Scientist: The target is a Paraburkholderia protein of the polyketide cyclase / dehydrase and lipid transport family: MVSLYREVPLETDAASAWETLRDSRNLARVFAGVLTDVRVEGDLRTVTFANGSVIEERIVAVDDAHMRVAYAVRGPNFEQHAASMQIVDESGGRCRLVWISDFLPDDRRAMVEPLMDAGCAAAARNLGR

The starting antibody Fv, numbered sequentially along its heavy (H:) and light (L:) chains, is: VH: QVQLQHSGGGLEQPGGSLRISCAASGFTVGKYDMSWVRQAPGKGLQWVSTIEGFSDITHYADSVRGRFTVSRDTSKNMVYLQMNSLRVEDTALYYCVKDLVEMMFWGQGTLVTVSS VL: DIQMTQSPATLSVSPGETVTLSCRASQSILKYLAWYRHKAGQAPMILVSGVPLGDSGAPARFSGSGYGTEFTLTITSLQSEDFAVYYCLQILRARDTFGQGTKVEVK

This is the structural model for those sequences.
Amino acid sequence: MVSLYREVPLETDAASAWETLRDSRNLARVFAGVLTDVRVEGDLRTVTFANGSVIEERIVAVDDAHMRVAYAVRGPNFEQHAASMQIVDESGGRCRLVWISDFLPDDRRAMVEPLMDAGCAAAARNLGR
Amino acid sequence: QVQLQHSGGGLEQPGGSLRISCAASGFTVGKYDMSWVRQAPGKGLQWVSTIEGFSDITHYADSVRGRFTVSRDTSKNMVYLQMNSLRVEDTALYYCVKDLVEMMFWGQGTLVTVSS
Amino acid sequence: DIQMTQSPATLSVSPGETVTLSCRASQSILKYLAWYRHKAGQAPMILVSGVPLGDSGAPARFSGSGYGTEFTLTITSLQSEDFAVYYCLQILRARDTFGQGTKVEVK
Repeated sequence: MVSLYREVPLETDAASAWETLRDSRNLARVFAGVLTDVRVEGDLRTVTFANGSVIEERIVAVDDAHMRVAYAVRGPNFEQHAASMQIVDESGGRCRLVWISDFLPDDRRAMVEPLMDAGCAAAARNLGR
Repeated sequence: QVQLQHSGGGLEQPGGSLRISCAASGFTVGKYDMSWVRQAPGKGLQWVSTIEGFSDITHYADSVRGRFTVSRDTSKNMVYLQMNSLRVEDTALYYCVKDLVEMMFWGQGTLVTVSS
Repeated sequence: DIQMTQSPATLSVSPGETVTLSCRASQSILKYLAWYRHKAGQAPMILVSGVPLGDSGAPARFSGSGYGTEFTLTITSLQSEDFAVYYCLQILRARDTFGQGTKVEVK
């Protein structure tokens, strides 16, 4: 089992960051440079990466009280996948993004980790504008 | 396959205006941050402005805010930089940049010279 | 804004030597830094990224290290095309911020 954990500081207040992140229709803008398209149908979002890869994700929860979105990748690439993005409020009108991705099998780390690292940089740039 | 073709550079006087352009091929400009970066003679690279992918939100370096305007025309796959109230210190080679998180794709640049 | 400071300003070396270039950020940028080589008359070329997505095409003689505020680029066995100006760029914040450059010139 692999568990990836990332934190990245955002140059914006928590409420603004969460209002953007909680709406899957904003995901292409939040991850501009990594994603080129997002399509939303109910609790499913289909994301297209700049390299052309297409991934379908089920939104499991949008938790406004904790500013946390939980989701899972669907399809044959994973035996099991669970992830979350959370906005954590900090003093001084700033916040950070906490991103966790847990999955099987372990060899999917080579695919997920670089995309997650690039995604953190994209989110920091685009949420902190 | 990604190509960025510059046009519109030239000589202008202080206080004048000039528009420079960047024609993109191999990708859709509206899906990426597009930036302008400049290099003054004998100086390093300086970020000038960005227009965001998936929105029309724009950003400017303090030295050009209020004087320069970045825009795009997605139907022609073009990016523009309108430069008003030009100053001698705006003299530089201006690069159009497809701005990915991992890396930037750069055009060849266009020279803007501001002198009296 | 995050300021990026490079050192040395100029480095005079012979082909085949190994060199180390430095870049310091005014505040932590974690791992989010990239290095570019810029030869006159050409567009800048990416050498190293803190968030690589595949092969940049840069030669193996270029390697980067660092975290937080202190970063280095090491070039082993300098080639003729390596006599150029090198820039570091922070990639954490939207306002792209370059160092002032390090010129690597032939001795």

Colleague: The structures, and every call on whether binding rises, falls or holds, come from computation rather than measurement.

Scientist: The first trial is H:Phe54 to Thr, in CDR-H2. The ring lies against target Ala28, Arg29 and Thr36. How does it compare with the reference, our best design so far?

Colleague: It probably underperforms by a wide margin, and the reference stays. No reliable pose emerges. Threonine is presumably too small to cover that patch.

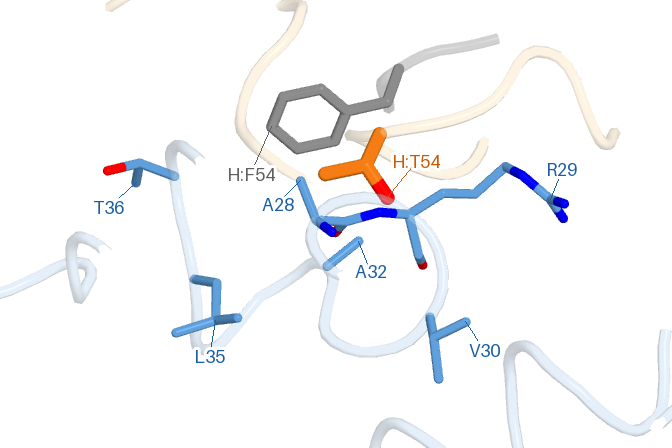
H:Phe54 to Thr, overlaid on the reference pose near target Ala28, Arg29 and Thr36, with the old side chain gray, the new orange and the target blue. These views use one predicted model apiece and draw its polar contacts as dashes; only those that persist from model to model count as bonds in the text.

Scientist: Next come H:Gly53 to Ile and L:Leu30 to Gly. The glycine grazes target Arg29, and the leucine brushes Glu7 and Pro9. What would you expect for binding?

Colleague: Probably a sharp weakening, so neither is kept. The binder cannot be placed with confidence. Isoleucine may crowd CDR-H2, or glycine may loosen CDR-L1.

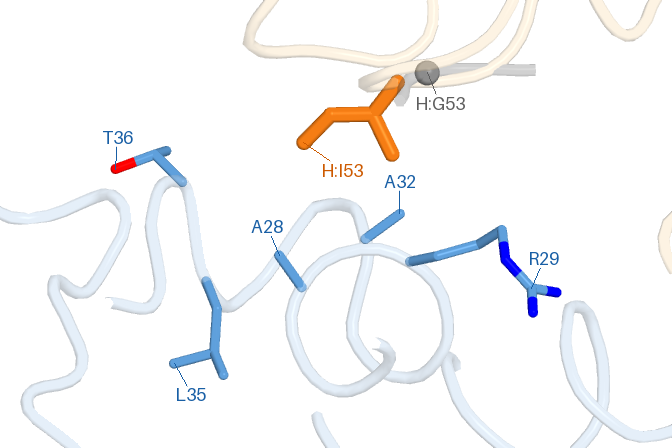
H:Gly53 to Ile, near target Ala28, Arg29 and Thr36.

Scientist: What is your verdict on H:Tyr32 to Phe with H:Asp33 to Asn, in CDR-H1? The tyrosine rests on target Thr36, and the aspartate forms a salt bridge with Arg125.

Colleague: Favourable; predicted binding goes up, and this becomes the reference. H:Phe32 touches target Gly33 as well as Thr36, while H:Asn33 hydrogen-bonds to Asn126. Elsewhere, H:Ser55 meets target Arg29, H:Ile57 meets Arg129 and L:Leu92 meets Pro9. A closer overall fit may outweigh the lost salt bridge, though neither replacement can be credited alone.

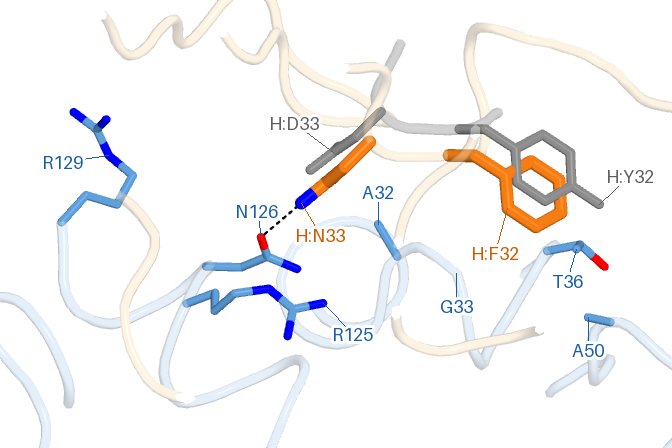
H:Tyr32 to Phe and H:Asp33 to Asn, with target Gly33, Thr36, Arg125 and Asn126.

Scientist: Evaluate H:Ile57 to Leu with L:Val51 to Pro. The isoleucine sits against target Arg29 and Arg129, the valine against Asp117 and Ala118.

Colleague: It probably falls far short of the reference and is dropped. H:Leu57 only skims the arginines, and both L:Pro51 and L:Leu53 lose target Ala118, although H:Leu100 gains Gly33. Looser packing in both places is the likely cost.

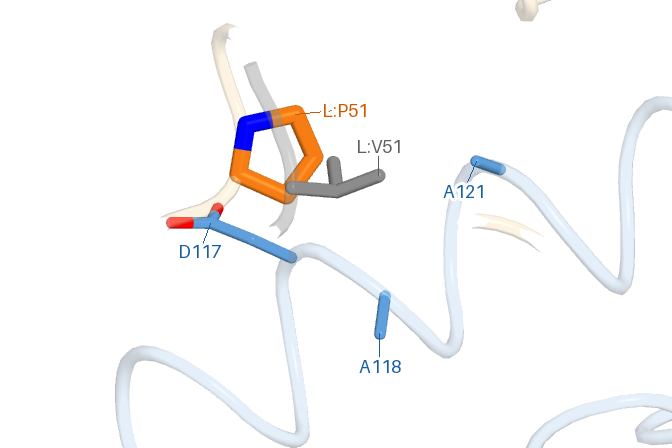
L:Val51 to Pro, beside target Asp117, Ala118 and Ala121.

Scientist: What would H:Asp99 to Lys with L:Arg93 to Ser do? The CDR-H3 aspartate pairs with target Arg125. The CDR-L3 arginine pairs with target Glu11 but lies near the target's positive Arg94.

Colleague: Probably strengthen binding, so both enter the reference. L:Ser93 makes a backbone hydrogen bond to target Arg125, and L:Tyr32 gains Val8, while H:Phe32 loses Gly33. Serine may relieve repulsion. H:Lys99, however, puts a positive charge beside target Arg125, so its contacts explain no gain.

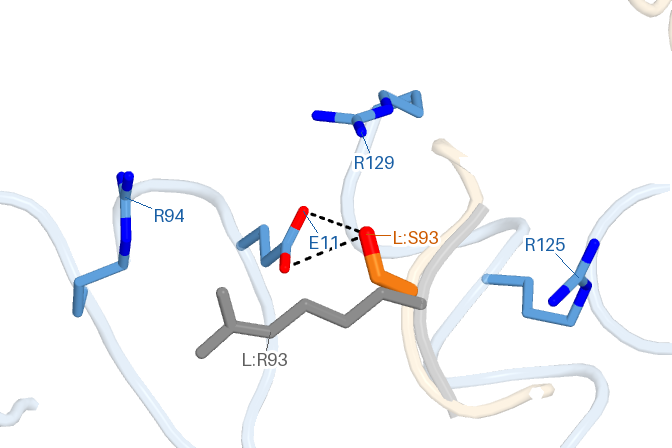
L:Arg93 to Ser, with target Glu11, Arg94 and Arg125.

Scientist: And your verdict on changing L:Ser93 to Arg alone, the position with that backbone bond to target Arg125?

Colleague: Unfavourable; predicted binding goes down, and serine stays. Arginine regains the salt bridge to target Glu11 and hydrogen-bonds to Pro9's backbone. But the Arg125 bond goes, H:Ile57 leaves target Arg29 and L:Leu92 leaves Pro9. The smaller residue seems to seat the binder better.

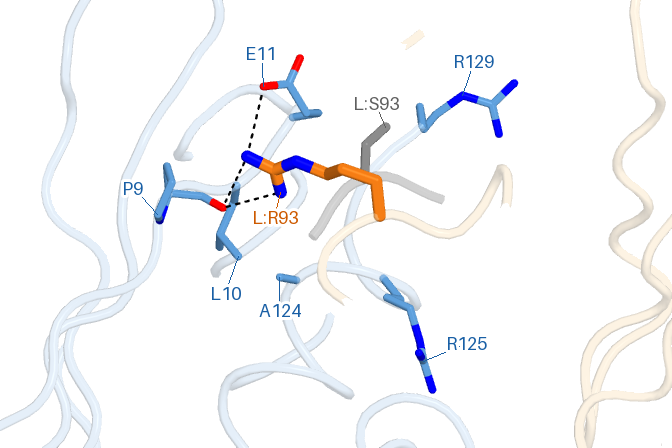
L:Ser93 to Arg, with target Pro9, Glu11 and Arg125.

Scientist: How does H:Val101 to Gln with L:Tyr32 to Phe compare? The valine contacts target Ala118 and Ala121, the tyrosine Val8 and Ala121.

Colleague: It probably does much worse than the reference, which stands. The pose is uncertain. Polar glutamine may suit those helical alanines poorly, though the missing tyrosine hydroxyl could also matter.

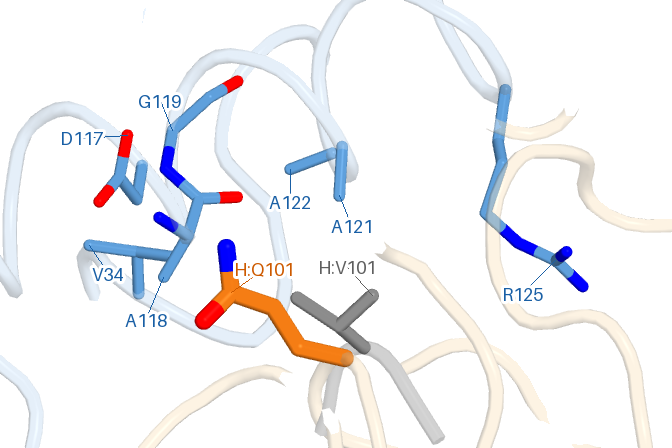
H:Val101 to Gln, overlaid on the reference pose near target Ala118 and Ala121.

Scientist: L:Asp96, in CDR-L3, forms a salt bridge with target Arg125. What do you expect from L:Asp96 to Gln?

Colleague: Probably much weaker binding, with no dependable pose, so aspartate stays. With H:Asp33 and H:Asp99 already replaced, this is the arginine's remaining salt bridge, and neutral glutamine presumably cannot stand in.

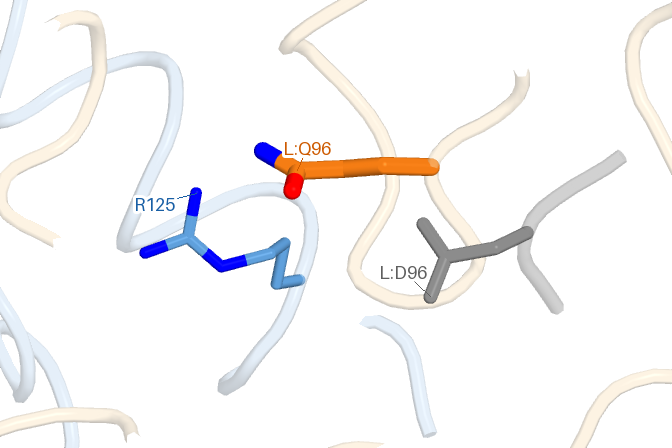
L:Asp96 to Gln, beside target Arg125.

Scientist: What verdict would you give H:Phe54 to Val with H:Val101 to Pro? The ring covers target Ala28, Arg29, Ala32 and Thr36; the valine touches Ala118 and Ala121.

Colleague: Strongly unfavourable; predicted binding drops, and both are discarded. No clear docking arrangement appears. Valine, like threonine, may be too small at H:54, and proline may distort CDR-H3.

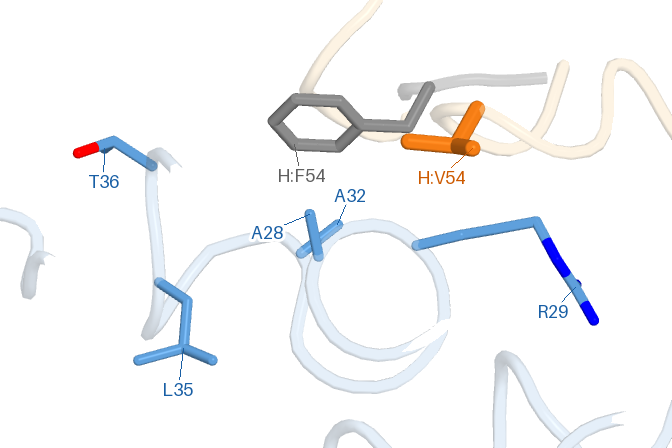
H:Phe54 to Val, overlaid on the reference pose near target Ala28, Arg29, Ala32 and Thr36.

Scientist: Evaluate L:Tyr32 to Glu with L:Val51 to Ile. The tyrosine lies on target Val8 and Ala121, the valine on Asp117.

Colleague: It probably trails the reference badly and is set aside. The complex cannot be modelled confidently. Glutamate brings charge to a nonpolar patch, and isoleucine may crowd the helix; either could be responsible.

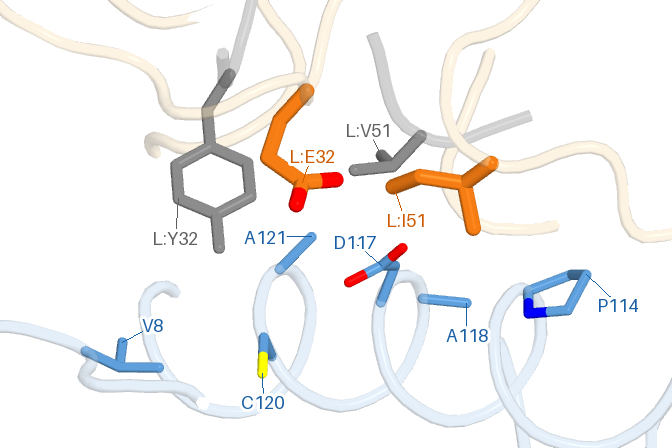
L:Tyr32 to Glu and L:Val51 to Ile, with target Val8, Asp117 and Ala121.

Scientist: What would H:Phe54 to Val do alongside L:Lys31 to Pro? The ring occupies its patch around target Arg29. The lysine forms a salt bridge with target Asp117, close to the like-charged Arg6.

Colleague: Probably weaken binding greatly, so the reference holds. Again there is no trustworthy pose. Losing the ring may be enough, so the lysine's own worth remains unclear.

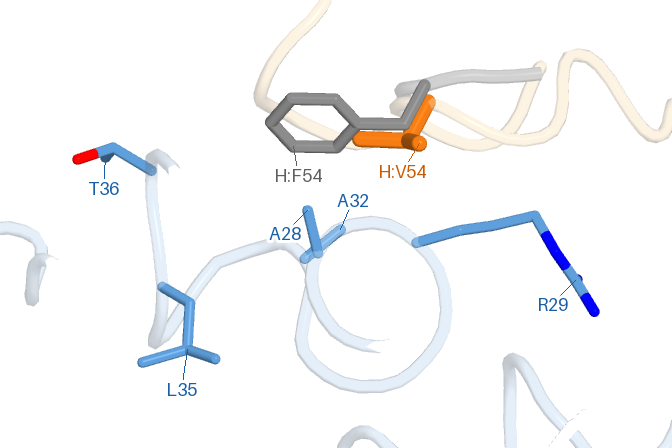
H:Phe54 to Val, overlaid on the reference pose beside target Ala28, Arg29 and Thr36.

Scientist: Your verdict on H:Glu52 to Gln, in CDR-H2? The glutamate forms a salt bridge with target Arg29.

Colleague: Favourable; predicted binding rises, making this the reference. H:Gln52 rests against target Asn126 and hydrogen-bonds to its backbone. An amide can donate a hydrogen bond where a carboxylate cannot, which may be worth more here than the charge pair.

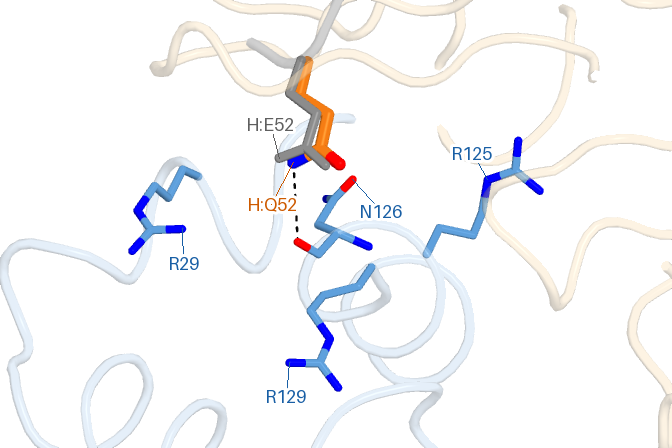
H:Glu52 to Gln, with target Arg29 and Asn126.

Scientist: How does H:Leu100 to Phe compare? This CDR-H3 leucine makes only slight contact with target Ala32 and Gly33.

Colleague: It probably underperforms the reference heavily, so leucine stays. The ring merely grazes target Gly33. Meanwhile H:His59 loses target Arg129, L:Tyr32 loses Val8 and L:Ser93 loses a hydrogen bond to Glu11. The extra bulk may shift the whole binder.

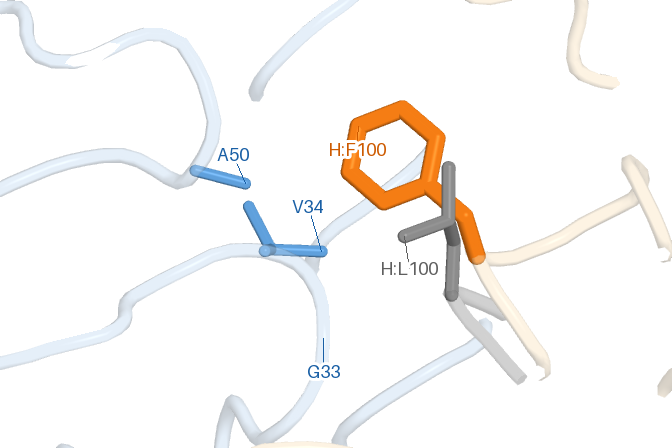
H:Leu100 to Phe, near target Gly33, Val34 and Ala50.

Scientist: What do you expect from L:Leu30 to Ile? The leucine lightly touches target Glu7, Val8 and Pro9.

Colleague: Probably no real change, and the reference is kept. Isoleucine brushes the same strand residues, suggesting this edge tolerates a similar side chain.

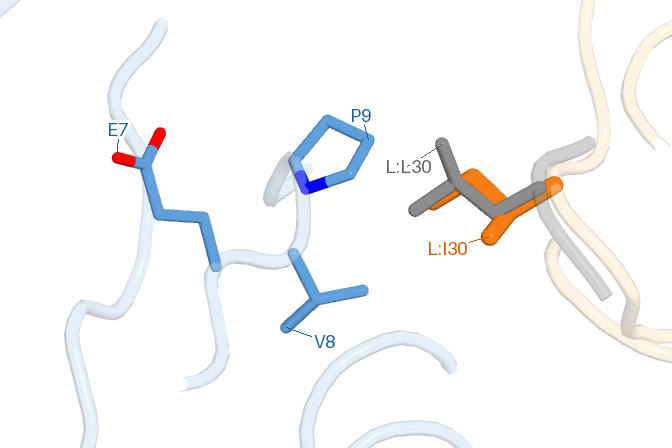
L:Leu30 to Ile, along target Glu7, Val8 and Pro9.

Scientist: Which design is best overall?

Colleague: The one carrying H:Phe32, H:Asn33, H:Gln52, H:Lys99 and L:Ser93. It is predicted to bind far better than the start, with a confidently modelled interface: VH: QVQLQHSGGGLEQPGGSLRISCAASGFTVGKFNMSWVRQAPGKGLQWVSTIQGFSDITHYADSVRGRFTVSRDTSKNMVYLQMNSLRVEDTALYYCVKKLVEMMFWGQGTLVTVSS VL: DIQMTQSPATLSVSPGETVTLSCRASQSILKYLAWYRHKAGQAPMILVSGVPLGDSGAPARFSGSGYGTEFTLTITSLQSEDFAVYYCLQILSARDTFGQGTKVEVK

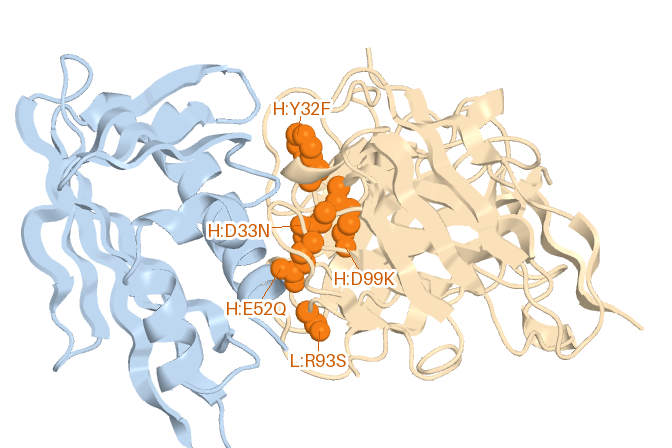
The final complex, with the target pale blue, the binder pale orange and the side chains that differ from the start as orange spheres.

Scientist: So what does this target want from a binder?

Colleague: The predictions favour a large ring at H:54 over target Ala28, Arg29 and Thr36, and an acid at L:96 facing Arg125. They prefer serine to arginine at L:93 and a neutral amide at H:52 beside target Asn126. H:Phe32 with H:Asn33 is supported only as a pair, and H:Lys99 has no demonstrated benefit of its own.

H:Val101, L:Tyr32, L:Val51 and L:Leu53 supply packing along the target helix around Ala118 and Ala121, while L:Lys31 pairs with Asp117. Keeping these looks prudent, though none was replaced alone.

The predictions argue against shrinking H:54, neutralising L:96 or putting a bulky ring at H:100, and every combination containing a new proline fares badly. Salt bridges need judging individually: the one from L:Asp96 appears crucial, while those from H:Glu52 and L:Arg93 seem better traded for hydrogen bonds and fit.